# An antibody at the helix and strands of a Microvirga DUF6894 protein

An arginine flanked by glutamates marked the end of a helix in the target, a DUF6894 domain-containing protein from Microvirga sp. VF16. Beside it lay a loop and the hydrophobic side chains of nearby strands. The binder was an antibody Fv. All structures and binding changes described here came from a computational model, and none was measured.

Target sequence: MRCYFHLVSGHNVIADDTGIDVANLQTAEAEARKAIQELRREGEEADEIWDDWQLNVADAAGRVLLSLPLKAVL

Starting Fv: VH: EVQLVESGGGLVQPGGSLRLSCAASGFIFALQSMSWVRQAPGKGPEWVANIKVFDGKIHYVDSVKGRFTISRDNAKNSLYLQMNSLRAEDTAVYYCARLMGRENLFLYWGQGTLVTVSS VL: DIQMTQSPSSLSASVGDRVTVTCRASEFISNKLNWYQQKPGKAPKVLIYAADNLESGVPSRFSGSGSGTDFTLTISSLQPEDFATYYCQQGYSRRITFGQGTKLEIK

Here is the predicted structure of the unmutated complex.
């Protein structure tokens, strides 16, 4: 299945227009958690900027299959 | 599976221009900070430019400011370096790299593309 | 800019030797020091990040130490595949800089 990984905060969106192919939703969640962990390591604009952001995993029609707040991922 | 593939290098005369491309795959490109790093023959690497995941943060090494422009196209999973007013000292292998962390780590590197600036 | 000075510039060593490479920053960089290995014709590869953290998949014979301005990379028992050039890199400043490298050759 093709999944798209969008960062959102209110009406702000950093869009993943390409997506990646994943075997199932569990694999998509693993990719999302990995991406969040890497984003939280970002240097000068990391944790405080990200506190109200979430990562949405969507399908090709734009339907949100999973939503992970950045602050909720360890 | 992570791949970064640079292209667009070649031989160019001083004052010329080149556009380098980096095709990314195996990760969610839109969510990654990216960098260009170059290495002149027989020398250590030199950082050239960064583009952070939020498009408002771009930094250049002083020697290329005003001549080079880093950009990205998230729809094409691609990073670019437009190089204008090239000089002999710009001769190097140019690497595309993922930039990560508070320590500004160059975590993954492509295999590089050679730029030669010579008469 | 923050200058990174590596010592020695080159050294010869035998398989099994303990090897130490140093990196000195011209100003305080906290622990924002990364180490890379580069073999001829290849891109650099991460060994150590943030002074003393071993990157996943890197053999435990590699270790890093130091903070502030003085940093050390140690290979506890040199293997044939460790003959390469090693670079330090500071990520403290937005003007990121590398050391000039240390070439490790077989004796």

Antibody residues carry the prefix H: (heavy chain) or L: (light chain) and are numbered sequentially along each chain; target residues have no prefix. Each mutant was built on and compared with the parent, the best design up to that point.

## The CDR-H2 loop and its neighbors

The first mutant combined H:F54L, H:L99I and H:E103T. H:F54 had rested against I49 and W50, H:L99 had grazed E42, and H:E103 had formed a salt bridge with R41. Predicted binding was weaker. The model could not place this mutant reliably, but giving up both an aromatic ring and an ion pair may have cost it support.

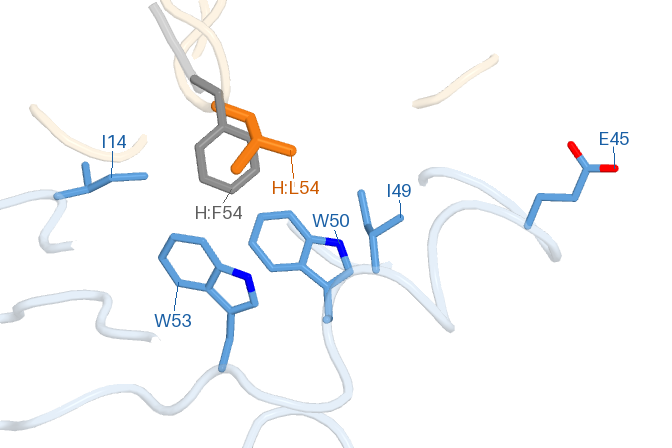
H:F54L near I49, W50 and W53, with the old side chain gray, the new one orange and target residues blue. In every panel, a dashed line is a polar contact in that particular model; the discussion ignores those that don't recur across predictions.

H:K52M, H:V53M and H:K57Y all fell within CDR-H2. H:K52 had brushed E42, H:V53 had just reached I14 and L39, and H:K57 had no lasting partner. The result was a large predicted loss, with no dependable binding geometry. Such light original contacts explained little, although removing two lysines near an acidic surface may have mattered.

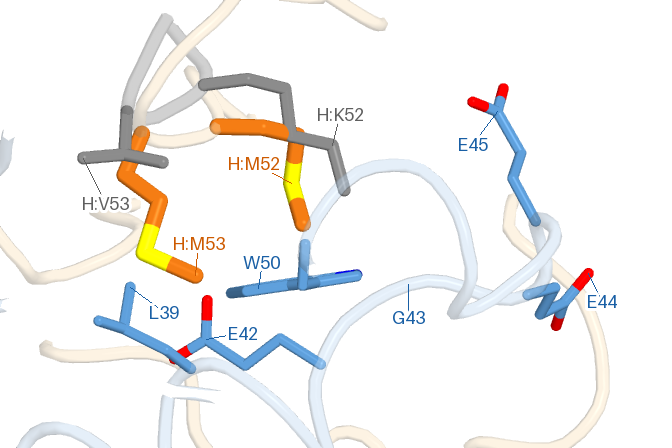
H:V53M and H:K52M beside L39, E42 and E44.

Next came H:I28R, H:L31I and H:K52N. H:I28 had lain against F5 and D16, H:L31 against L7, and H:K52 at the margin of E42. This mutant ranked far lower, and its placement was uncertain. A charge beside F5 or a differently branched side chain beside L7 could have disturbed the nonpolar fit.

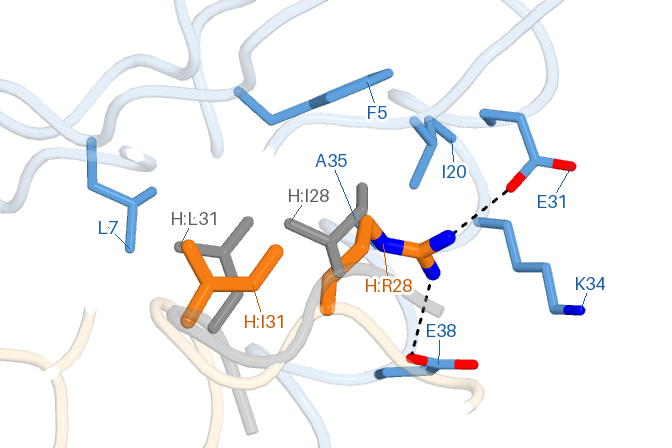
H:I28R and H:L31I with F5, L7 and I20.

## The hydrophobic patch and the helix

H:Q32K and H:F54W replaced a glutamine hydrogen-bonded to E38 and the phenylalanine that met I49 and W50. The pair was predicted to strengthen binding, and the mutant became the parent. H:K32 now formed a salt bridge with E38, while H:W54 spread across L7, L39, W50 and W53. A complementary charge and a broader ring both plausibly helped, though their shares could not be separated.

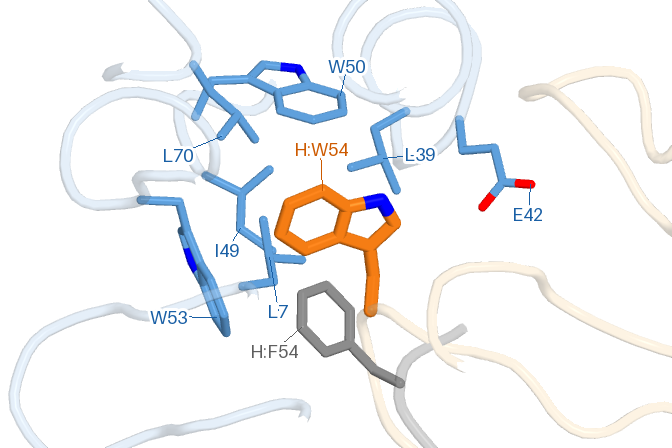
H:F54W among L7, L39, W50 and W53.

The following mutant carried H:L31F, H:G101P and L:I96L. H:L31 had touched L7, H:G101 had skimmed R41 and E42, and L:I96 had made no consistent contact. A predicted gain followed, and all three mutations were kept.

H:F31 reached F5, L7, I14, L39 and L55, apparently filling a hydrophobic recess between strands and helix. H:P101 leaned on E42 and E44, while L:L96 stayed clear of the target. H:K32 and H:R98 both gained salt bridges with E42. These additions seemed to outweigh some lost packing at D16, T18 and E38 and the approach of H:D55 to the like-charged E44.

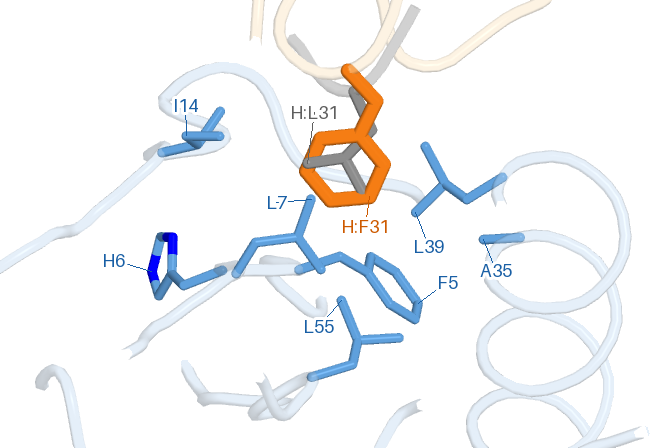
H:L31F surrounded by F5, L7, I14, L39 and L55.

## The acidic loop and the rim

H:W54N, H:P101N and H:R102D were tested together. H:W54 had covered L7, I14, L39, W50 and W53, and H:P101 had met E42 and E44. H:R102 had hydrogen-bonded to the backbone of R40, E42 and G43 and paired with D47. Binding was predicted to weaken sharply, and no reliable complex emerged. Asparagine probably could not cover the nonpolar surface, and aspartate brought negative charge toward an already acidic loop.

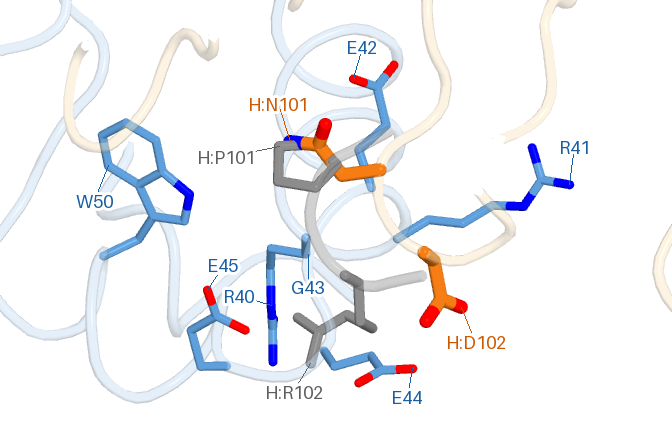
H:R102D and H:P101N along the target stretch from R40 to E45.

Another mutant joined H:A30F and H:L107D to L:E55D. H:A30 had been in faint contact with I14 and A15, as had H:L107 with R41 and E42, while L:E55 had made a salt bridge with R41. The set was predicted to be very harmful. With no trustworthy pose, the cause remained open: crowding by the new ring, an added acid near E42 and a shorter reach to R41 were all possible.

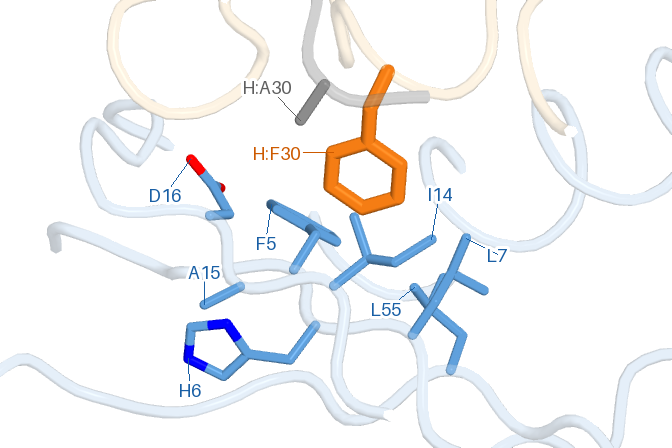
H:A30F next to I14, A15 and D16.

In H:V53L, H:L99W and H:L107G, only the valine had been firmly engaged, against I14. H:L99 had no regular partner, and H:L107 had grazed R41 and E42. This mutant ranked higher and took over as parent.

H:L53 still met I14, and neither H:W99 nor H:G107 held a contact with the target. Elsewhere, H:K32 settled against E42, H:R102 changed its hydrogen bonding to G43, H:M100 left R41, and H:D55 was no longer close to E44. The benefit may have come indirectly from loop repositioning, since the mutated residues' own contacts did not explain it.

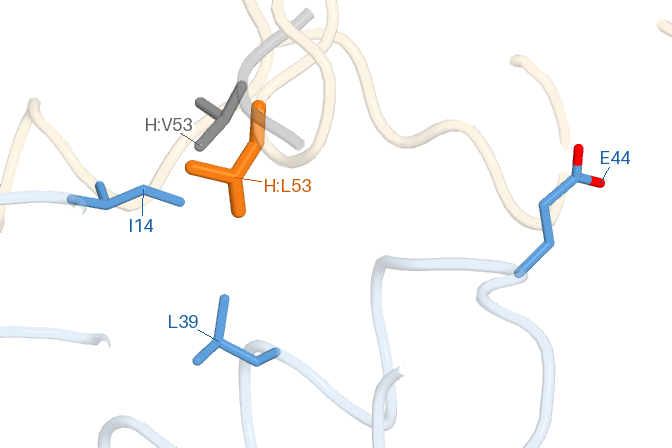
H:V53L with I14, L39 and E44.

H:F31P, H:R98Y and H:P101R altered the ring lodged among F5, L7, I14, A35, L39 and L55, an arginine paired with E42, and a proline lightly touching E42 and E44. Predicted binding was much weaker, and the model found no convincing placement. Proline would probably have left the recess largely empty, and tyrosine could not have replaced the ion pair.

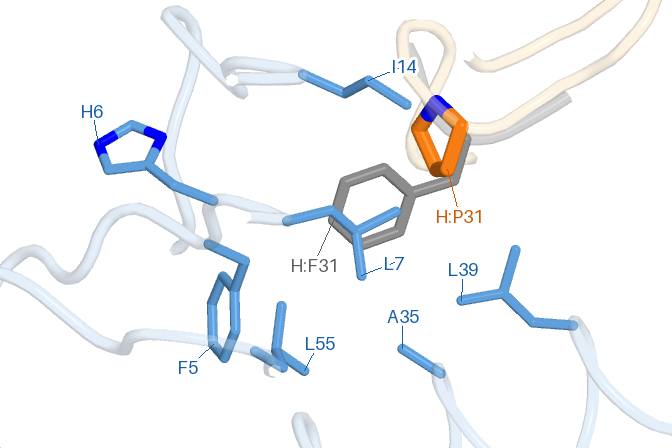
H:F31P, laid onto the parent's pose, with F5, L7, I14 and L39.

Of the residues changed by H:I58T, H:M100R and L:R95P, only H:M100 had steadily touched the target, at E42. The mutations were predicted to be harmless but brought no clear gain, so the parent stayed. H:R100 lay against E42 without forming a salt bridge, and the other two positions remained out of contact. The H:R98 bridge to E42 disappeared, as did packing by H:K32 and H:L53, suggesting some tolerance in these contacts.

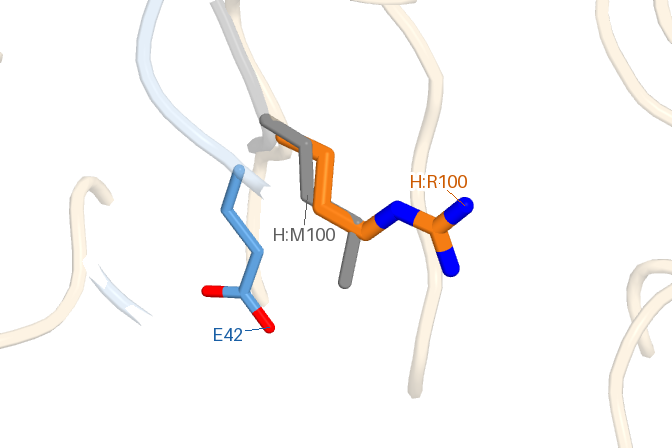
H:M100R beside E42.

## The strand edge and the helix end

H:I28V and H:K52T shortened two side chains. H:I28 had spanned F5, D16 and I20, whereas H:K52 had only brushed E44 and E45. The predicted loss was large. H:V28 retained only D16, and H:T52 still grazed E44. H:W54 lost L39 and H:R102 lost hydrogen bonds to R41 and E42, which a new H:E103 salt bridge with R41 apparently did not offset. Valine may have been too short for the strand edge, though the lost lysine could also have contributed.

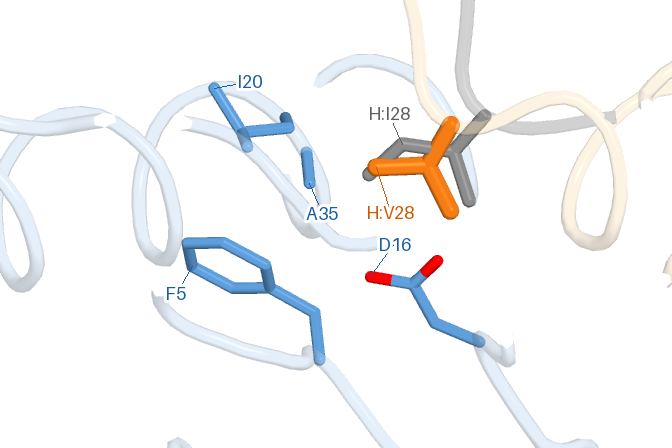
H:I28V facing F5, D16 and I20.

H:I28V appeared again with H:M100F and H:R102L. Besides the isoleucine's contacts with F5, D16 and I20, these affected H:M100, against E42, and H:R102, hydrogen-bonded to the backbone from R40 to G43. The mutant ranked far below the parent.

H:V28 kept F5 and D16 but missed I20. H:F100 and H:L102 both lay on R41, with H:L102 bonding to it through the main chain. E42 lost its salt bridges to H:K32 and H:R98 and met H:S33 and H:L53 instead. Arginine can donate hydrogen bonds to the exposed carbonyls at a helix end, and leucine's side chain cannot, which may have prompted the shift.

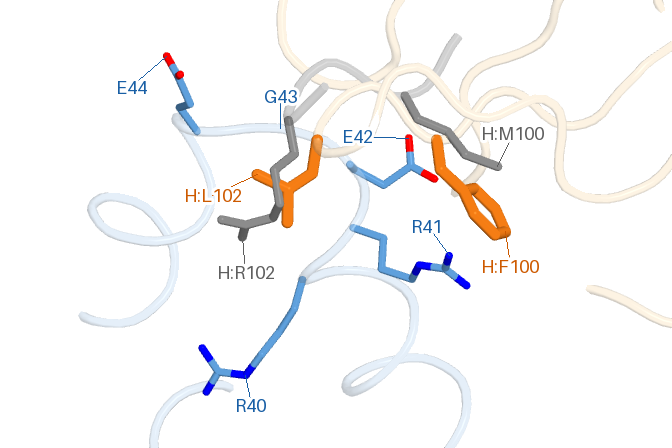
H:R102L and H:M100F near R40, R41, E42 and G43.

H:A30P, H:F31L and H:R102L changed an alanine skimming I14 and A15, the phenylalanine in the recess, and the arginine at the helix end. They were predicted to weaken binding. H:P30 gained contact with A15 and D16, but H:L31 reached only L7. H:L102 again lay on R41, while H:K32 lost E42 and H:I28 lost I20. The proline's added packing seemingly could not repay the emptier recess and the missing hydrogen bonds.

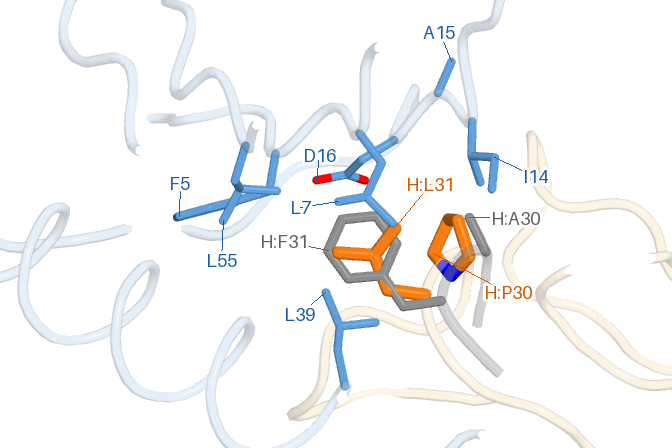
H:F31L and H:A30P with F5, L7, I14, A15 and D16.

With H:I28L, H:M100H and H:R102E, the contacts at stake were again F5, D16 and I20 for the isoleucine, E42 for the methionine, and the R40 to G43 backbone for the arginine. A large predicted loss resulted. H:L28 kept F5 and I20 but not D16, and H:H100 moved to R41. H:E102 bonded to the backbone of R41 and E44, and H:K32 once more lost E42. Glutamate was probably a poor match for carbonyl oxygens and acidic neighbors.

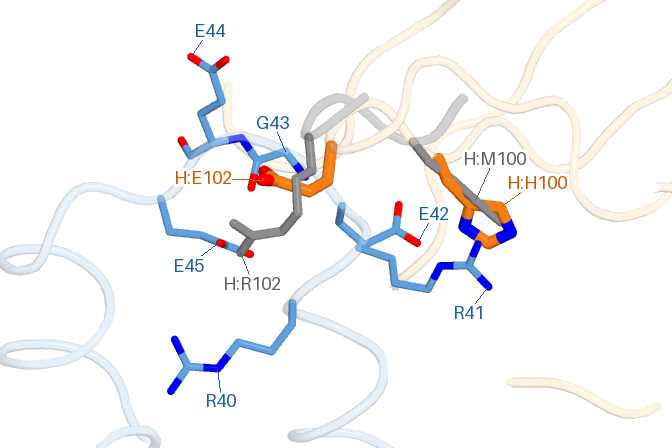
H:R102E and H:M100H beside R41, E42, G43 and E44.

H:W54L, H:M100R and H:R102K were also combined. H:W54 had contacted L7, I14, L39, I49, W53 and L70 and hydrogen-bonded to E45; H:M100 had met E42, and H:R102 had held the helix end. This mutant ranked lower. H:L54 touched E44, I49, W50 and W53 but no longer reached L7, I14 or L39. H:R100 stayed on E42, and H:K102 made only a main-chain bond with G43. Since H:M100R had been tolerated in another mutant, the smaller side chain at H:54 and the loss of the guanidinium group were the likelier causes.

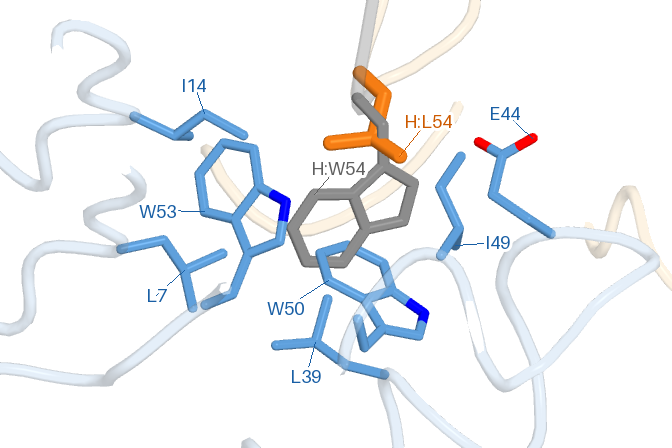
H:W54L among L7, L39, I49, W50 and W53.

## The interface as a whole

The best design was the parent established by H:V53L, H:L99W and H:L107G, which also carried H:Q32K, H:F54W, H:L31F, H:G101P and L:I96L. Its predicted binding was far stronger than that of the starting Fv, and its interface was modelled with confidence.

Final Fv: VH: EVQLVESGGGLVQPGGSLRLSCAASGFIFAFKSMSWVRQAPGKGPEWVANIKLWDGKIHYVDSVKGRFTISRDNAKNSLYLQMNSLRAEDTAVYYCARWMPRENLFGYWGQGTLVTVSS VL: DIQMTQSPSSLSASVGDRVTVTCRASEFISNKLNWYQQKPGKAPKVLIYAADNLESGVPSRFSGSGSGTDFTLTISSLQPEDFATYYCQQGYSRRLTFGQGTKLEIK

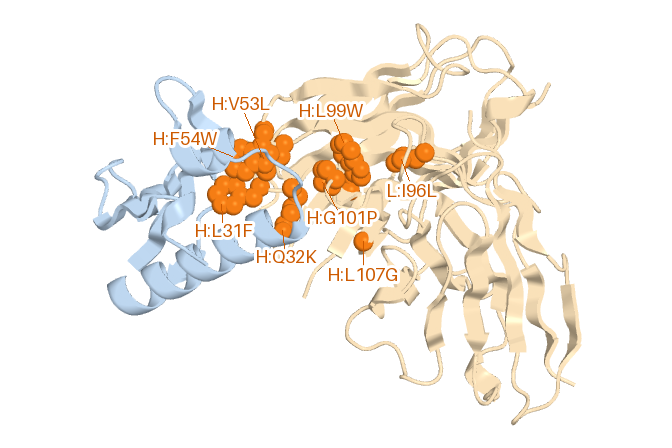
The final complex, with the target pale blue, the binder pale orange and side chains that differ from the start as orange spheres.

Because mutations came in groups, the preferences at single positions remained inferences. The predictions favored large aromatics on the hydrophobic patch: phenylalanine at H:31 among F5, L7, I14, L39 and L55, and tryptophan at H:54 reaching from L7 to W53. Aliphatic side chains completed the cover, with isoleucine at H:28 against F5 and I20 and leucine at H:53 against I14.

Along the acidic helix, they favored lysine at H:32 for E38 and E42, arginine at H:98 for E42, and arginine at H:102 for the backbone at the helix end, where even the lysine-bearing mutant fell short. H:100 accepted methionine or arginine. The predictions argued against smaller or polar residues on the hydrophobic patch, against replacing H:R102, and against new negative charge near E42 and its adjoining loop.